# Side-chain replacements in a minibinder against a DUF7053 protein

The target, a DUF7053 domain-containing protein from Pleosporomycetidae: MFSLSTTATLHHVTNLPPGTAPEDAIRLLHNHEVLIRFDPEFAHFDNLPANPSNPEAKRYKITDHMHALPKGLWDSTVTFEAEMTDTEDGVLWIIKAPLGLVQRTTWRCLRTASLAEEDRKGEGEWSLVEDVEINANRLLVGTVKGKCEENWPGAHGKFVKHLKGEP

The starting 66-residue minibinder: NEEREEVAKEAKQLIKQAKEEAEESLAATGDLEAALESYNYIVRIVLYFFYRNYGFTPAELLAVFQ

Predicted complex (target, then binder):
């Protein structure tokens, strides 16, 4: 028996452009379909019925491309469940996968001045703040953490481009 | 080397657990597609982990899963 459980956390902050209306940022954070498409490996999603014990969470079955090797060898897809719940300042994103893997992510639009000093970057009054908690077997945690660390700058960049009306 | 061998052993056990969980799910629900999706998820995550973090070649990956 070796199913060692571990927890990893990540914290990412991106300063939003000066003049950003927080209402626009929050509206974008409430657009689940757009956020799901920020994943560079996204293929498609399906809606799932709400869980009666948590009816405010919208549920999705998300399918990503998984490129285990370059040039399409072993190209296949993976599918996982996500629950996304709108909050006053953003969104809560919970991903559940086999063997007890749970990832809890919040994306929030917060006033830059309210952040810890090390997070106050850039000239915009508002910042996108992402907090991630991953609970699973240590190999699964390592993989998910690595993907999050690799992908977050691109995802935050897409968020900023969407706020500016860019594709 | 010793770390790669230890990770490979742990991955084999994780794959075994995923297979067992998928078989139990299939038996309980009769939903073969869902059971295979769950197993595939773990297998692909482990393959990605080996490829990205330890530089396993395709031949080395096949050896791990045999």
């Amino acid at each position: 028996m070796f199913s060692l459980s571990t927890t990893a956390t990540l914290h990412h902050v991106t300063n939003l452009p000066p003049g950003t209306a927080p209402e626009d940022a929050i509206r974008l954070l409430h657009n689940h379909e757009v956020l799901i498409r920020f994943d560079p490996e996204f293929a498609h999603f399906d809606n799932l019925p709400a869980n009666p014990s948590n009816p405010e969470a919208k549920r999705y079955k998300i399918t990503d491309h998984m490129h285990a090797l370059p040039k399409g060898l072993w190209d296949s897809t993976v599918t996982f469940e996500a629950e996304m719940t709108d909050t006053e300042d953003g969104v809560l994103w919970i991903i559940k996968a086999p063997l007890g893997l749970v990832q809890r992510t919040t994306w929030r639009c917060l006033r830059t001045a309210s952040l810890a000093e090390e997070d106050r970057k850039g000239e915009g009054e508002w910042s996108l703040v992402e907090d991630v908690e991953i609970n699973a077997n240590r190999l699964l945690v390592g993989t998910v953490k690595g993907k999050c660390e690799e992908n977050w700058p691109g995802a935050h960049g897409k968020f900023v481009k969407h706020l500016k009306g860019e594709p | 080397n010793e770390e790669r061998e230890e990770v490979a052993k742990e991955a084999k056990q994780l794959i075994k657990q995923a297979k067992e969980e998928a078989e139990e799910s299939l038996a309980a629900t009769g939903d073969l597609e869902a059971a295979l999706e769950s197993y595939n998820y773990i297998v692909r995550i482990v393959l990605y982990f080996f490829y990205r973090n330890y530089g396993f070649t395709p031949a080395e990956l096949l050896a791990v899963f045999q």

The site is largely hydrophobic. Binder helix 1 lies against the target's Leu99 and its Asn137 to Leu140 stretch. Helix 2 covers the target's Pro98, Phe80 and Thr143 and reaches a loop bearing Met66, Leu69 and Trp74, while the target's Lys61, Arg138 and Glu150 offer salt bridges. All structures and binding effects here are computed, not measured.

## Helix 2 against the target's Thr143

The first mutant carries Y48T, and it comes out ahead of the start in the prediction. The binder's Tyr48 rests on the target's Met66 and Lys147 and hydrogen-bonds to Glu150, whereas threonine sits against Ala68 and Thr143. Contacts shift as far away as the binder's Glu33, which now pairs with the target's Lys61, so the smaller side chain may let the whole helix settle differently. Thr48 is kept.

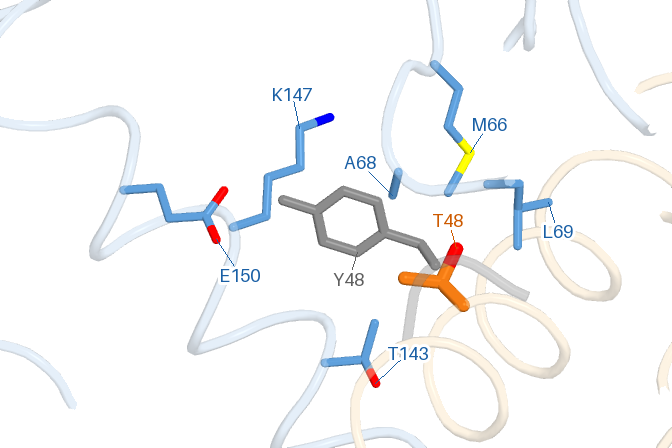
Y48T, with the old side chain in gray, the new one in orange, and target residues including Met66, Ala68, Thr143 and Glu150 in blue. Dashes in these pictures mark polar contacts in a single prediction; the text counts only contacts that most of the models share.

With A11G and I45L added together, predicted affinity rises sharply. Leu45 meets the same target residues as isoleucine (Leu140, Thr143 and Val144), but the binder's backbone at positions 45 and 49 now hydrogen-bonds to Thr143. On helix 1, Gly11 grazes the target's Leu139, where alanine has no lasting contact. Removing a methyl group and moving a branch point away from the backbone could both allow a closer approach, so neither can take the credit alone. Both are carried forward.

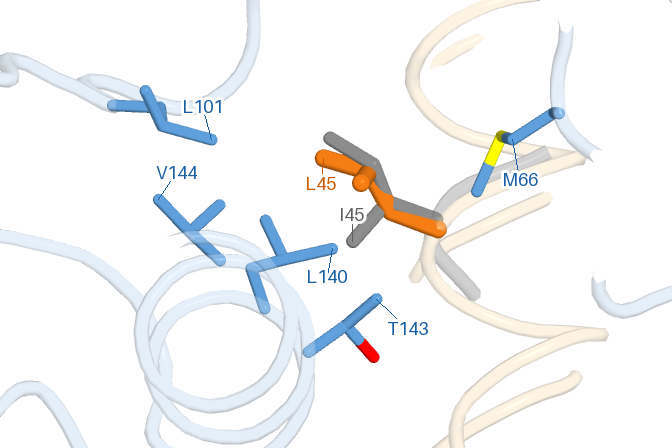
I45L among the target's Leu140, Thr143 and Val144.

## Around the target's Trp74, Glu150 and Leu99

F65A, on helix 3, leaves the prediction about level with the best design so far. Phe65 has no stable target contact in that design, and alanine only brushes the target's Trp74, so there seems to be little at stake. Phenylalanine stays.

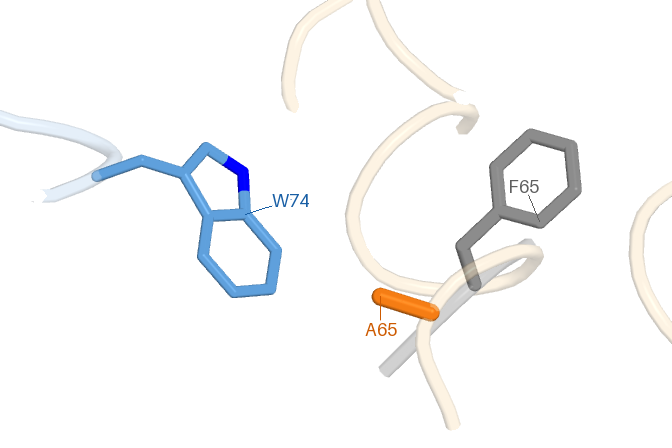
F65A beside the target's Trp74.

The calculation is also indifferent to R52K. Either side chain forms a salt bridge with the target's Glu150, which suggests that a long, positively charged residue serves here whatever the shape of its tip. Arg52 is retained.

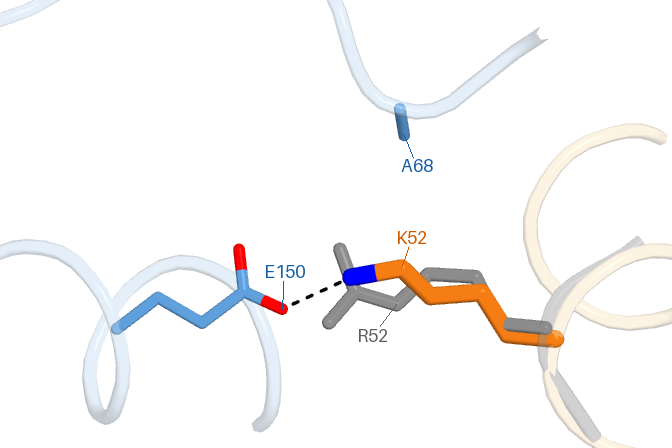
R52K with the target's Ala68 and Glu150.

The mutant combining L14M and Q66I is expected to be a much weaker binder. Met14 keeps leucine's contacts with the target's Leu99, Asn137 and Leu139 and adds Leu140, while position 66 only skims Trp74 before and after. Helix 2 suffers, though: Ile42 leaves the target's Leu140, and the hydrogen bonds from Asn40 and Leu45 to the target's Thr77 and Thr143 disappear. The longer methionine may displace its neighbors, but its effect cannot be separated from that of Q66I. Both are dropped.

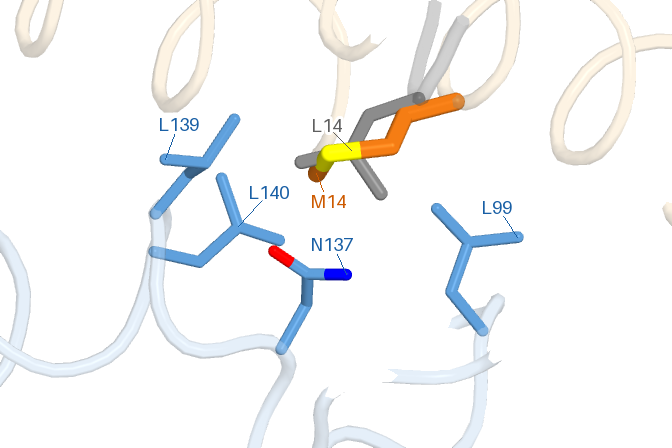
L14M among the target's Leu99, Asn137, Leu139 and Leu140.

L61W is disfavored by the calculation. The binder's Leu61 lies against the target's Trp74, while tryptophan finds no steady partner and the binder's Pro58 meets Trp74 instead. The bulky indole probably cannot occupy the space that leucine fills, and Leu61 stays.

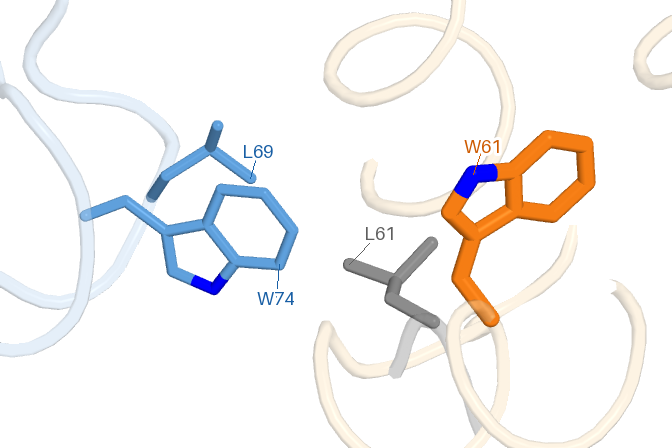
L61W with the target's Leu69 and Trp74.

## The target's strands and Leu139

Pairing A18V with Y41W puts the mutant far behind in the prediction. In the best design so far, Ala18 touches the target's Leu99, and Tyr41 lies on the strand residues Val78, Phe80 and Ala97. The mutant cannot be placed reliably on the target, so there are no new contacts to read. Both replacements add bulk at existing contacts, making crowding by either a plausible cause. Neither is kept.

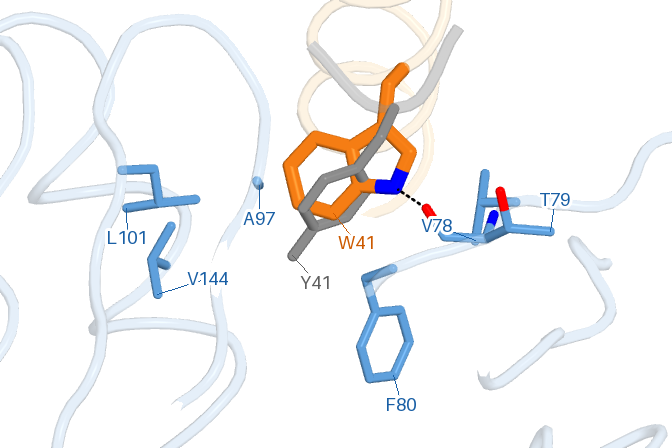
Y41W with target residues including Val78, Phe80 and Ala97.

Predicted affinity hardly moves with E33P. Proline gives up Glu33's salt bridge to the target's Lys61 and makes no contact in its place. The binder's Glu37 also pairs with that lysine, which may make this bridge dispensable. Glu33 remains.

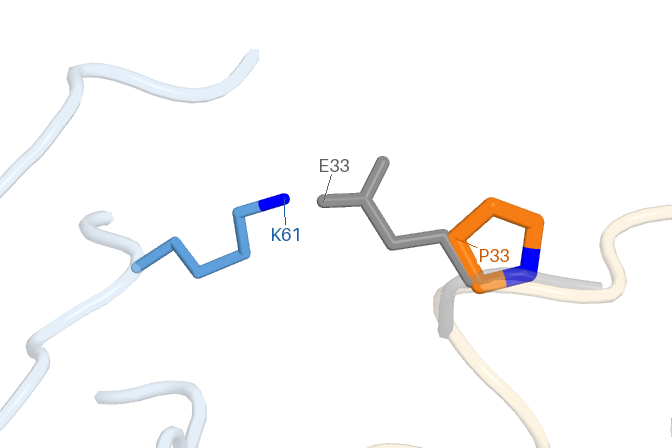
E33P near the target's Lys61.

F50L is favored by the calculation. The binder's Phe50 presses on the target's Leu139, whereas leucine only just reaches it, and the neighboring Phe49 gains a contact with the target's Gly142. Less bulk at position 50 may let Phe49 lie closer to the target helix, where glycine leaves room for a ring. This mutant becomes the best design so far.

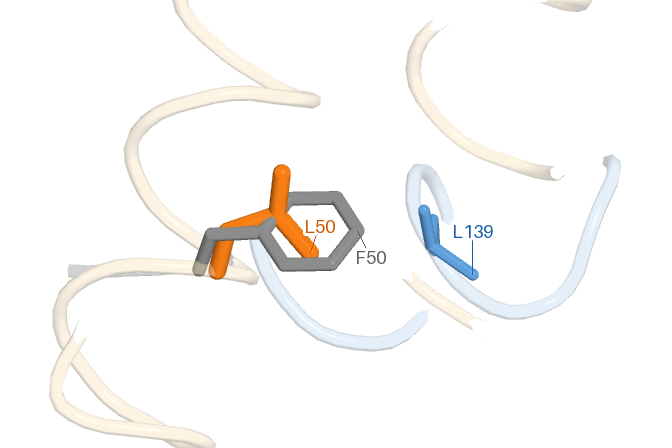
F50L beside the target's Leu139.

## The middle of helix 2

R44F comes out about even in the prediction. Phenylalanine preserves arginine's contacts with the target's Met66, Leu69, Trp74 and Val78, loses the hydrogen bond to Ser76, and picks up Ala68 as the binder's Thr48 lets go of it. Arginine thus appears to work here largely as a packing surface, which a ring can also supply. Arg44 stays.

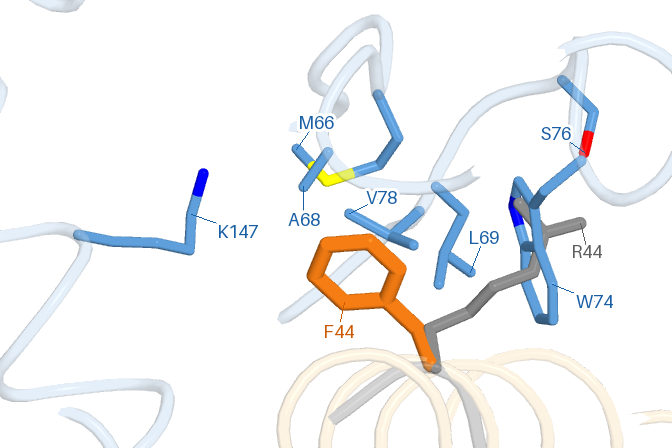
R44F with target residues including Met66, Leu69, Trp74 and Val78.

With I42E, predicted affinity falls steeply. The binder's Ile42 sits against the target's Pro98 and Leu140, and the glutamate mutant yields no trustworthy model of the complex. The likely reason is the cost of stripping water from a carboxylate and placing it between nonpolar side chains. The replacement is discarded.

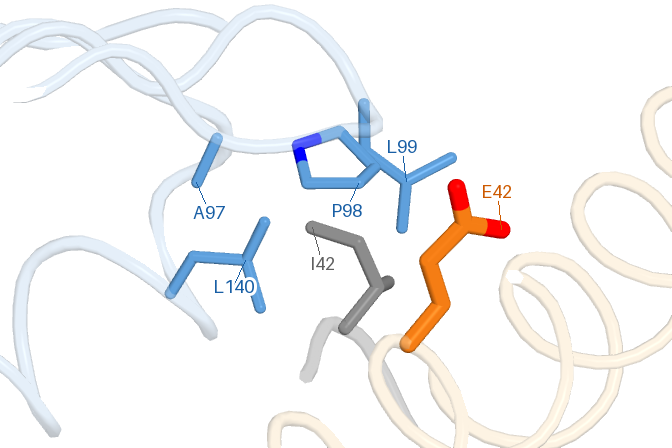
I42E with the target's Ala97, Pro98, Leu99 and Leu140.

N40Q makes no clear difference to the calculation. Glutamine loses Asn40's hydrogen bond to the backbone of the target's Thr77, but the binder's Arg44 bonds to that backbone instead, perhaps compensating. Asn40 is retained.

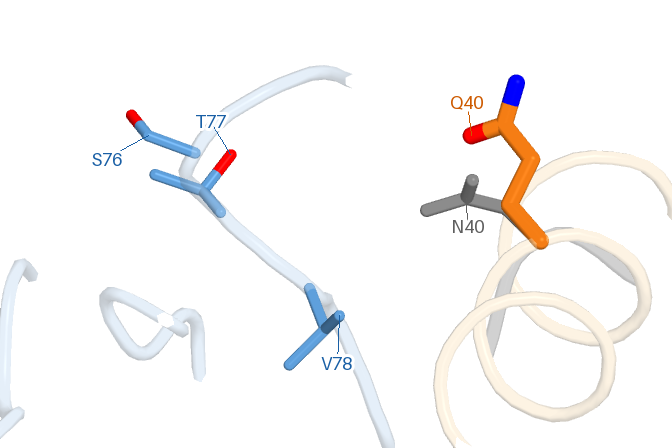
N40Q beside the target's Ser76, Thr77 and Val78.

## Along helix 2 and across to helix 1

The mutant with F49E and R52K comes out behind in the prediction. Glu49 still touches the target's Leu139 and adds hydrogen bonds to Thr143, but it loses the ring's contact with Gly142. Lys52 keeps the bridge to the target's Glu150 and also meets Ala68. Since R52K alone is neutral in an earlier design, F49E is the likelier cause: its hydrogen bonds apparently do not repay the loss of hydrophobic surface. Neither replacement is adopted.

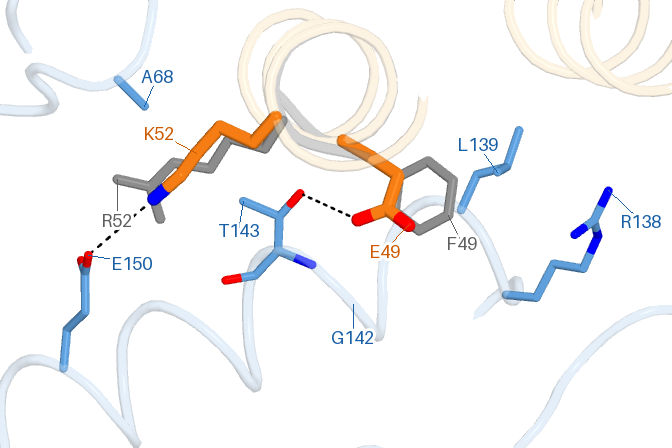
F49E and R52K with target residues including Leu139, Gly142, Thr143 and Glu150.

The E37T mutant is expected to bind about as well as the best design so far. Threonine stays against the target's Thr79 but loses the salt bridge to Lys61, and the bond from the binder's Asn40 to the target's Thr77 goes too. These polar links seem to add little, perhaps because water competes for them. Glu37 remains.

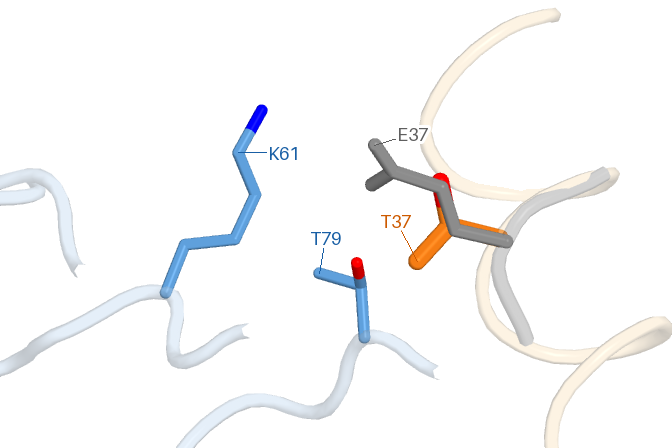
E37T with the target's Lys61 and Thr79.

For R44K, predicted affinity is essentially unchanged. Like arginine, lysine lies along the target's Met66, Leu69, Trp74 and Val78, but it hydrogen-bonds to the backbone of Asp75 and Thr77 instead of to Ser76. That nonpolar contact is what arginine, phenylalanine and lysine share, so it probably matters more than any particular hydrogen bond. Arg44 is kept.

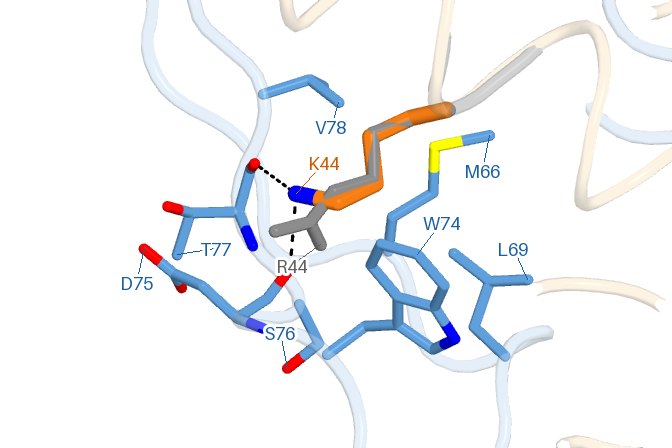
R44K with target residues including Trp74, Asp75, Ser76 and Thr77.

G11Q is strongly disfavored by the calculation. Glutamine, like glycine, makes only glancing contact with the target's Leu139, and the binder's Glu10 loses its hydrogen bond to the target's Asn137. The contacts alone do not explain so large a drop, though a long side chain here might obstruct close approach. Gly11 stays.

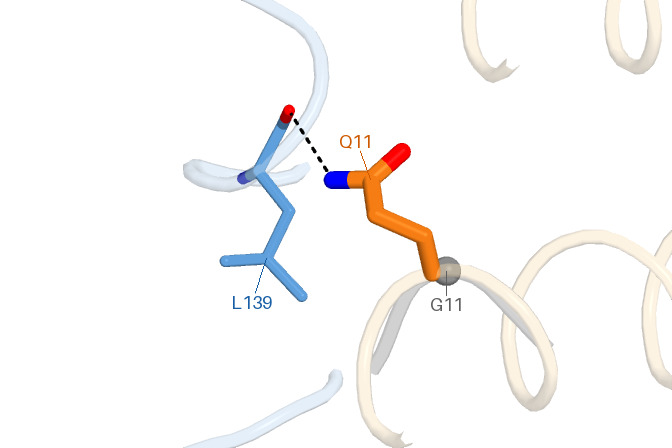
G11Q near the target's Leu139.

## The whole interface

The best design overall carries A11G, I45L, Y48T and F50L, and comes out far ahead of the start in the prediction, with a confidently modelled interface.

Its sequence: NEEREEVAKEGKQLIKQAKEEAEESLAATGDLEAALESYNYIVRLVLTFLYRNYGFTPAELLAVFQ

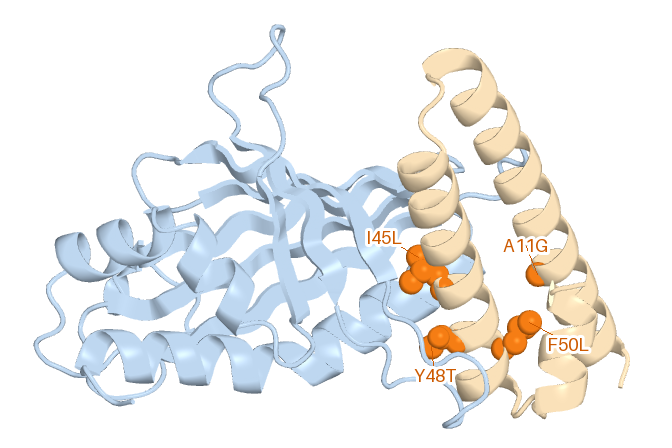
The final complex, with the target in pale blue, the binder in pale orange, and the side chains that differ from the start as orange spheres.

The predictions favor a close-fitting, mostly hydrophobic helix 2. Its Tyr41 covers the target's strands, Ile42 meets Pro98 and Leu140, and Leu45 and Phe49 lie along the target helix around Thr143. On the flanks, the binder's Leu14 and Ala18 cover the target's Leu99, and Leu61 rests on Trp74. Modest size is favored near the target helix: threonine over tyrosine at binder position 48, leucine over phenylalanine at 50, and glycine over glutamine at 11.

There is more freedom at binder position 44, which accepts a long or aromatic side chain, and at 52, where arginine and lysine are equivalent. The polar contacts at 33, 37 and 40 can each be given up singly. The predictions argue against a negative charge at 42 and probably 49, tryptophan at 61, and the pairs A18V with Y41W and L14M with Q66I.